A nanobody against the LTD domain of human lamin tail domain-containing protein 1

The starting design was a 126-residue nanobody that sat against the LTD domain of human lamin tail domain-containing protein 1, making contact almost entirely through its CDR3 loop.

Target sequence: EVGQFTSSSLGDVEIAEVNVKGLFVKLINSSLDKEMAIGDHILQQNVNGQTISLYRFLPNIVMQANSTVTVWAAASEAKHQPPSDFLWKEQDKFRASPDCITILCKPNGQAIAWYTPIH

Starting design: EVQLLESGGGEVQPGGSLRLSCAASGFTFSNYPMSWYRQAPGKQREWVSTIFRDGRTLYAESVKGRFTISRDNAKNTLYLQMSSLRAEDTAVYYCAANEVIEIGGQILNIDEDGYWGQGTLVTVKP

A model of the two together, with the target as the first chain:
């Protein structure tokens, strides 16, 4: 059973997809002319209010305008190719089930994008 | 100047109780949802509980039934009554005045300019 999700954001960067097989999370910067600093930002997944996974971008990572960034889980066997593709070797798969929300946060903990099930 | 000052932390045995307080000043306390967060050594800060302006409360699953959040708008004070304490409750507890959204029974902090206290340490020891 494949759940449906919606993406919400406070700004131009949003979570475009959590792969249904858990192989990646894709971010998109929909601004046509503004880059976005995502260094030290946190990509996390919560189930029932508990954080079940947490990925922190290295410092000084910037998303260009009108671009995507993909964080790959270890099961994907993808290559680590910054600035567009980051391999998270410590996490076998992302959670793609409909009980999970995926959140992008600033380093200070402010949620700026979230990917949540449609009810 | 906005200030949030936590107090009431300390050492306690497993199964014990503590009451935390957060004294607020410099803003209209009754207009804000108020939250407790905690941060254990080496871990990310996690949400514990929120009390809204209308008195409605939400709790993280890990503390439901053991912790009670309350507020006294006349005294500009937020409280957290903790009982049945466990080793995993050991953390620095922070008071926060943040705008939030509720998703699936949990709270996401969406406030760019929110206010935070300095924290009070709770240690649960054998």

All structures and outcomes described here came from computed predictions, with no measurement of binding. Residues are numbered sequentially along each chain, without an antibody numbering scheme.

The loop covered a hydrophobic patch on the target's strands. Binder Ile101, Ile103, Leu108 and Ile110 gathered around target Trp114. Binder Ile103 also reached target Ile101 and Thr116, while binder Leu108 rested on target Ile103 and Ala111. Binder Gln106 hydrogen-bonded to target Asn46 and lay against target Gly49 and Ile101. Binder Asn109 paired its backbone with that of target Ala111, and the backbone of binder Ile110 bonded to target Gln110. In the framework, binder Gln44 touched target Leu54.

Round 1 introduced Ile103Val + Ile107Val + Asp111Ser into the binder, and the predicted effect was positive. The shorter Val103 kept target Ile101 and Thr116 but no longer reached Trp114. Binder residue 107 had no consistent partner, and residue 111 only grazed target Gln110 before and after. These contacts did not explain the gain. All three mutations were carried forward into the baseline, the best design so far.

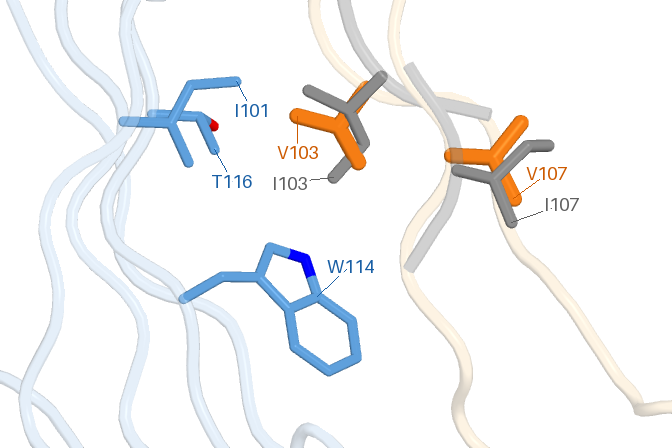
Ile103Val and Ile107Val are shown with old side chains in gray, new ones in orange, and target Ile101, Trp114 and Thr116 in blue. The close-ups each come from a single predicted structure, whose polar contacts are dashed; the discussion ignores those that don't recur across predictions.

In round 2, Gln106Gly was strongly disfavored by the calculation and was discarded. The glutamine had bonded to target Asn46 and leaned on Gly49 and Ile101, and without it the binder could not be placed reliably. Glycine removes the side chain and loosens the backbone, and either change may have contributed.

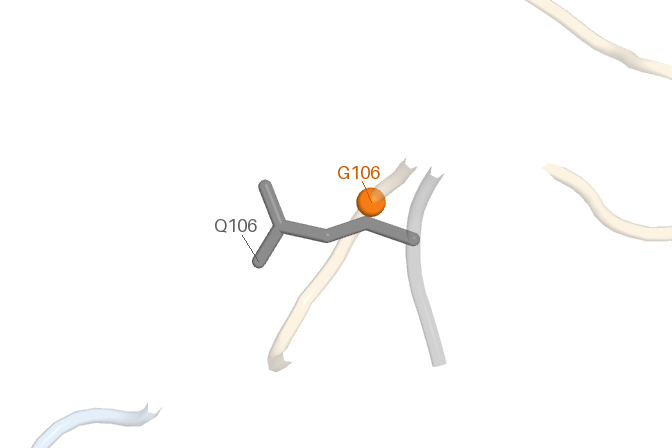
Gln106Gly is shown with the old binder laid onto the new pose and no target residue close enough to draw.

Round 3 tried Val103Tyr, which was expected to hurt badly, so valine stayed. It had fitted against target Ile101 and Thr116, whereas the tyrosine variant had no dependable binding position. A large aromatic ring probably did not suit a site that had accommodated valine and isoleucine.

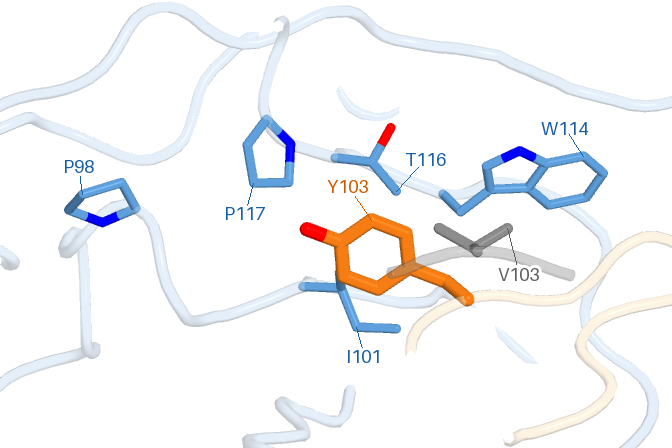
Val103Tyr is shown among target Pro98, Ile101, Trp114, Thr116 and Pro117.

Leu108Val + Ser111Tyr + Glu112Arg, in round 4, had a strongly negative predicted effect and was dropped. Binder Leu108 had covered target Ile103, Ala111 and Trp114, Ser111 had skimmed target Gln110, and Glu112 had lain near target Lys106, Asn108 and Gln110. The new complex was too uncertain to interpret. Lost hydrophobic reach or a positive charge beside the target lysine could have contributed, but neither was isolated.

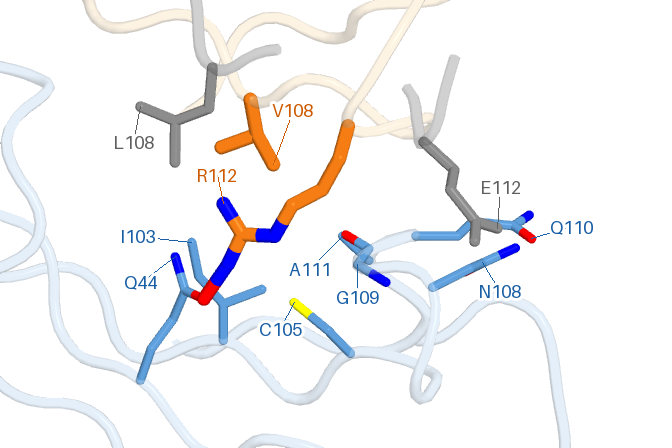
Glu112Arg and Leu108Val are shown near target Ile103, Asn108, Gln110 and Ala111, with the old binder superimposed on the new pose.

Round 5 combined Val103Ile + Ser111Asp + Glu112Asp, with a neutral predicted effect that left the baseline in place. Binder Ile103 regained target Trp114, while residue 111 stayed peripheral. Binder Asp112 formed a salt bridge with target Lys106, hydrogen-bonded to Asn108 and rested against Gln110. Elsewhere, binder Gln106 lost its bond to target Asn46 and binder Leu108 left target Ala111, so gains and losses may have cancelled.

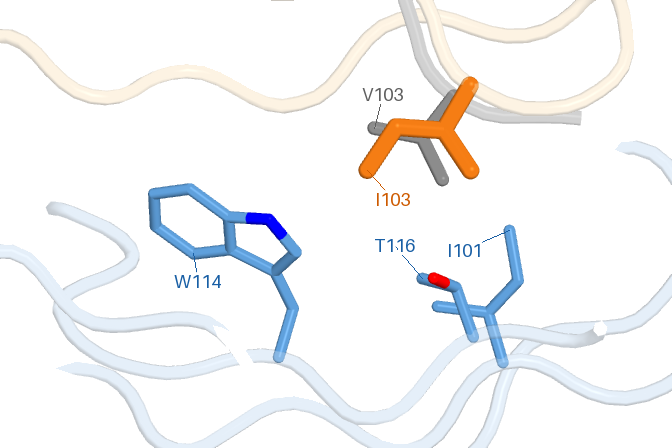
Val103Ile is shown beside target Ile101, Trp114 and Thr116.

For round 6 the mutations were Val103Ile + Ile110Leu + Glu112Asn, which the calculation heavily disfavored. No trustworthy arrangement emerged, and none was kept. Binder Ile110 had lain on target Trp114 while bonding through its backbone to target Gln110. Since isoleucine had already been tolerated at binder position 103, the likelier causes were the altered branching at 110 or the loss of negative charge near target Lys106.

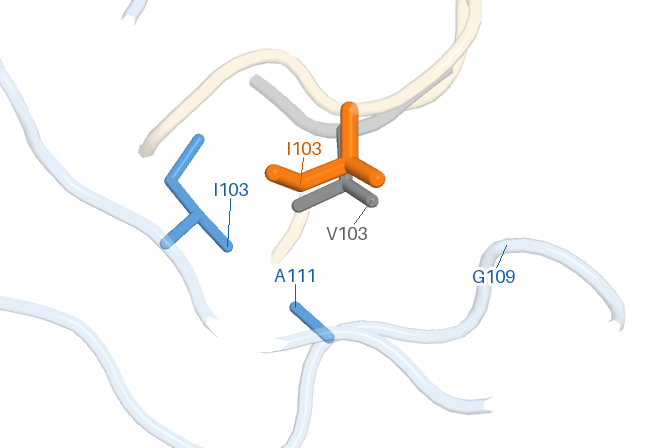
Val103Ile is shown with target Ile103, Gly109 and Ala111, the old binder overlaid on the new pose.

Round 7, Val103Phe + Gln106Lys + Glu112Asn, was expected to hurt severely and was set aside. It altered the binder's contacts with target Ile101, Thr116 and Asn46 and removed an acid near target Lys106, leaving the docking unresolved. Phenylalanine may have posed the same difficulty as tyrosine in round 3, although the other mutations could also have been responsible.

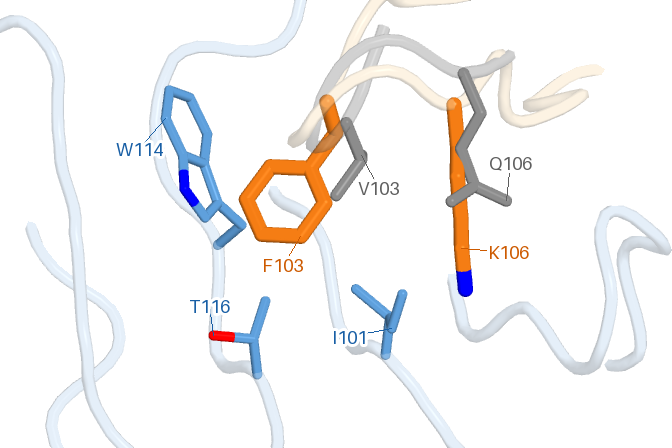
Val103Phe and Gln106Lys are shown with target Ile101, Trp114 and Thr116, the old binder laid onto the new pose.

With Gly104Val + Leu108Tyr + Asn109Leu in round 8, the predicted effect was large and negative, and the baseline stood. Binder Gly104 had only brushed target Ile101, but binder Leu108 had occupied the hydrophobic patch, next to the backbone bond from Asn109 to target Ala111. The variant could not be positioned with confidence. Tyrosine crowding the patch was one possible cause.

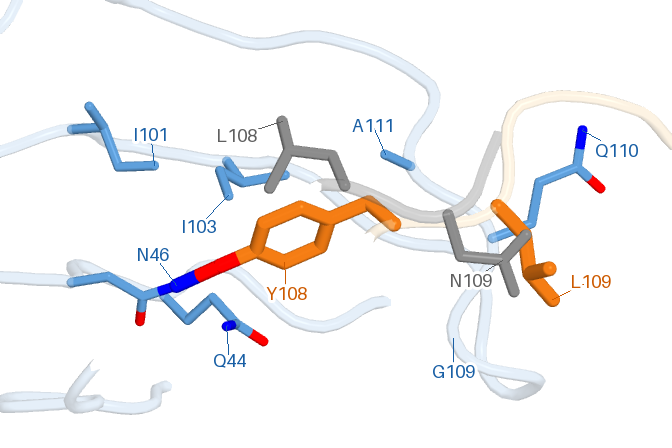
Leu108Tyr and Asn109Leu are shown near target Asn46, Ile101, Ile103, Gln110 and Ala111.

Round 9 tried Phe52Met + Ile101Val + Gly104Leu, which was expected to help and became the baseline. Binder Leu104 lay against target Ile101 and Pro117, where glycine had offered almost nothing. Binder Val101 retained target Trp114, and residue 52 in CDR2 had no lasting contact in either form. The added nonpolar coverage was a plausible source of the gain, though leucine was not tested alone. Binder Gln106 lost its bond to target Asn46, suggesting that this bond was dispensable.

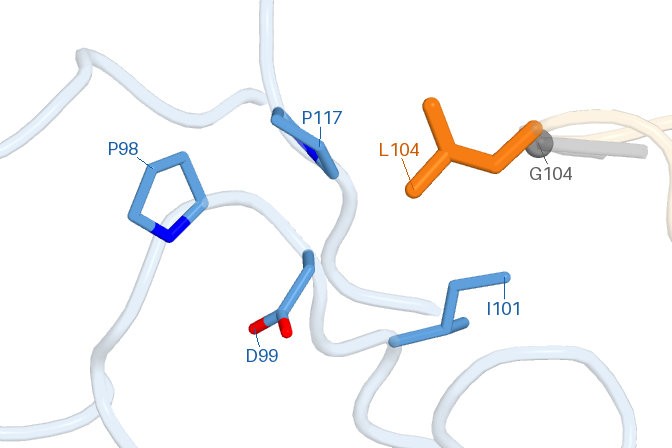
Gly104Leu is shown with target Pro98, Asp99, Ile101 and Pro117.

Asn98Gln, in round 10, was neither favored nor disfavored and was not retained. Neither side chain engaged the target consistently. In the framework, binder Gln44 moved from target Leu54 to Thr51, binder Glu46 gained a hydrogen bond to target Gln50, and binder Glu61 left target Asn48. The exact framework contacts thus appeared to matter little.

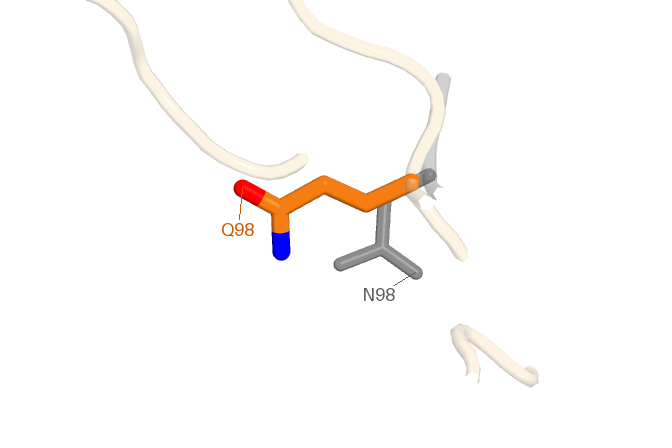
Asn98Gln is shown with no target residue near enough to draw.

In round 11, Val103Met + Leu104Val + Glu112Gln was sharply disfavored by the calculation and was discarded. In the baseline, binder Val103 and Leu104 together covered target Ile101, Thr116 and Pro117, and binder Glu112 now made a salt bridge to target Lys106 and a backbone bond to Asn108. The variant gave no credible placement. Reshaping the nonpolar pair, neutralizing the acid, or both could have accounted for this.

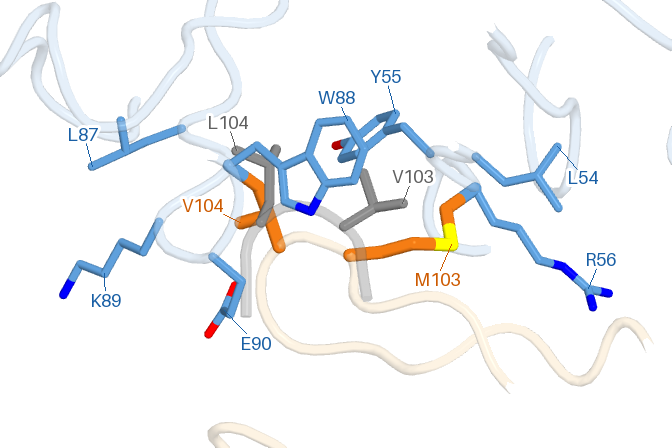
Leu104Val and Val103Met are shown near target Leu54, Tyr55, Arg56 and Trp88, with the old binder superimposed on the new pose.

Round 12 introduced Asn31Ser + Glu112Asp + Gly114Asp, which made little predicted difference and was not adopted. Binder Asp112 preserved the salt bridge to target Lys106, trading the backbone bond to Asn108 for contact with Gln110. Binder positions 31 and 114 had no stable partners before or after.

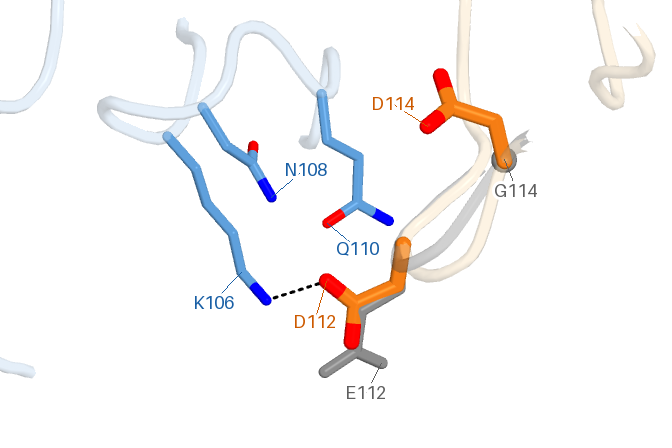
Glu112Asp and Gly114Asp are shown with target Lys106, Asn108 and Gln110.

Leu108Phe, in round 13, had a negative predicted effect, so leucine remained. The ring kept target Ile103 and reached Asn46 and Ile101, but gave up Trp114. Binder Gln106 switched its hydrogen bond from the backbone of target Gly49 to Asn46, and framework contacts with target Leu54 and Asn48 disappeared. Leucine's fit against target Trp114 seemed more useful than extra hydrophobic bulk.

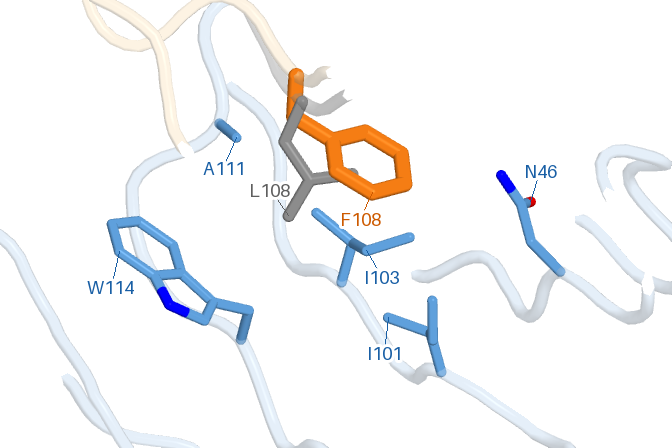
Leu108Phe is shown among target Asn46, Ile101, Ile103, Ala111 and Trp114.

Round 14 combined Val101Met + Leu108Trp + Ile110Ser, a set that was expected to hurt greatly and was dropped. All three original binder residues had touched target Trp114, and their replacement left no reliable model of the complex. Enlarging two while making the third small and polar probably disrupted the cluster around that ring.

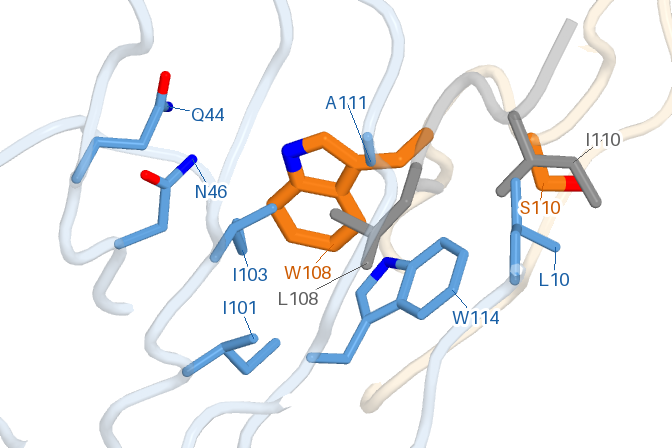
Leu108Trp and Ile110Ser are shown near target Leu10, Ile101, Ile103, Ala111 and Trp114.

For Gln106His in round 15, the predicted effect was about neutral, and glutamine was kept. Histidine bonded to the backbone of target Asn48 instead of Gly49 and lay against both, leaving target Ile101. Binder Leu104 gained target His119, while the framework contacts with target Leu54 and Asn48 and the backbone bond from binder Glu112 to target Asn108 were lost. Another polar side chain could apparently serve this target loop about equally well.

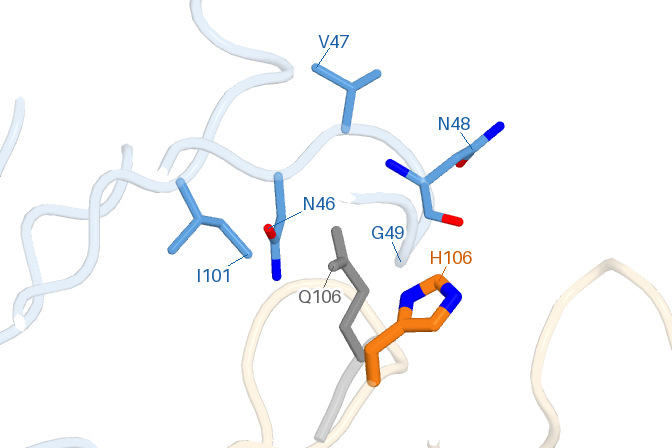
Gln106His is shown beside target Asn46, Val47, Asn48, Gly49 and Ile101.

Round 16 tested Glu112Asp alone, which the calculation slightly favored, and it joined the baseline. Aspartate kept the salt bridge to target Lys106, bonded to Asn108 through its side chain instead of its backbone, and settled against Gln110. Binder Glu61 lost contact with target Asn48. The shorter acid may have fitted this polar edge more closely, although no benefit had shown when it accompanied other mutations in rounds 5 and 12.

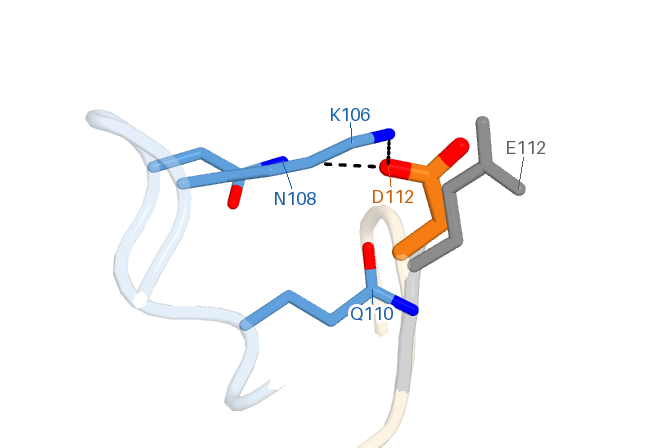
Glu112Asp is shown with target Lys106, Asn108 and Gln110.

In round 17, Leu104Tyr + Gln106Thr + Ser111Asn had a strongly negative predicted effect and was not kept. Binder Tyr104 retained target Pro117 and His119 and bonded to the Pro117 backbone, but left target Ile101. Binder Thr106 exchanged target Asn48 and Gly49 for a bond to Asn46 and contact with Ile101, while binder residue 111 stayed marginal. Binder Gln44 gained target Ile42 and Arg56, and binder Leu108 regained target Ala111. However, binder Val101 lost target Trp114 and binder Asp112 lost its bond to target Asn108, suggesting that the new contacts came at the cost of a well-seated loop.

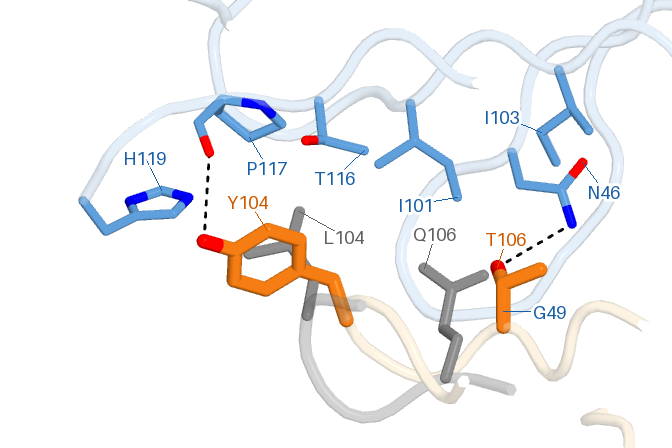
Leu104Tyr and Gln106Thr are shown near target Asn46, Gly49, Ile101, Pro117 and His119.

The best design was the baseline from round 16, carrying Phe52Met + Ile101Val + Ile103Val + Gly104Leu + Ile107Val + Asp111Ser + Glu112Asp. The calculation strongly favored it over the start, although confidence in its predicted interface was moderate.

Final design: EVQLLESGGGEVQPGGSLRLSCAASGFTFSNYPMSWYRQAPGKQREWVSTIMRDGRTLYAESVKGRFTISRDNAKNTLYLQMSSLRAEDTAVYYCAANEVVEVLGQVLNISDDGYWGQGTLVTVKP

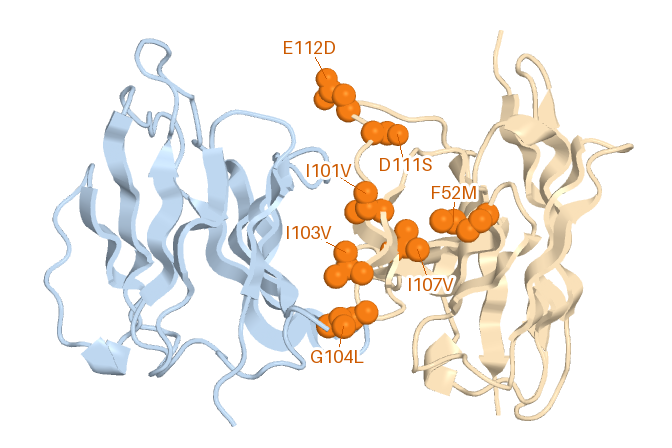
The final complex is shown with the target in pale blue, the binder in pale orange, and side chains that differ from the start as orange spheres.

Overall, the predictions favored a CDR3 that laid aliphatic side chains across the target's hydrophobic strands. Binder Val101, Leu108 and Ile110 surrounded target Trp114, valine or isoleucine at binder position 103 covered target Ile101 and Thr116, and binder Leu104 extended the patch to target Pro117 and His119. At the margins, they favored glutamine or histidine at binder position 106 against target Asn48 and Gly49, and an acid at binder position 112 facing target Lys106, with a slight preference for aspartate. The backbones of binder residues 109 and 110 bonded to target Ala111 and Gln110 in both the starting and final designs.

The clearest changes to avoid, each disfavored alone, were tyrosine at binder position 103, glycine at 106 and, less severely, phenylalanine at 108. Every variant that replaced binder Ile110 or removed the acid at 112 was also strongly disfavored, but always alongside other mutations, so those warnings were less certain.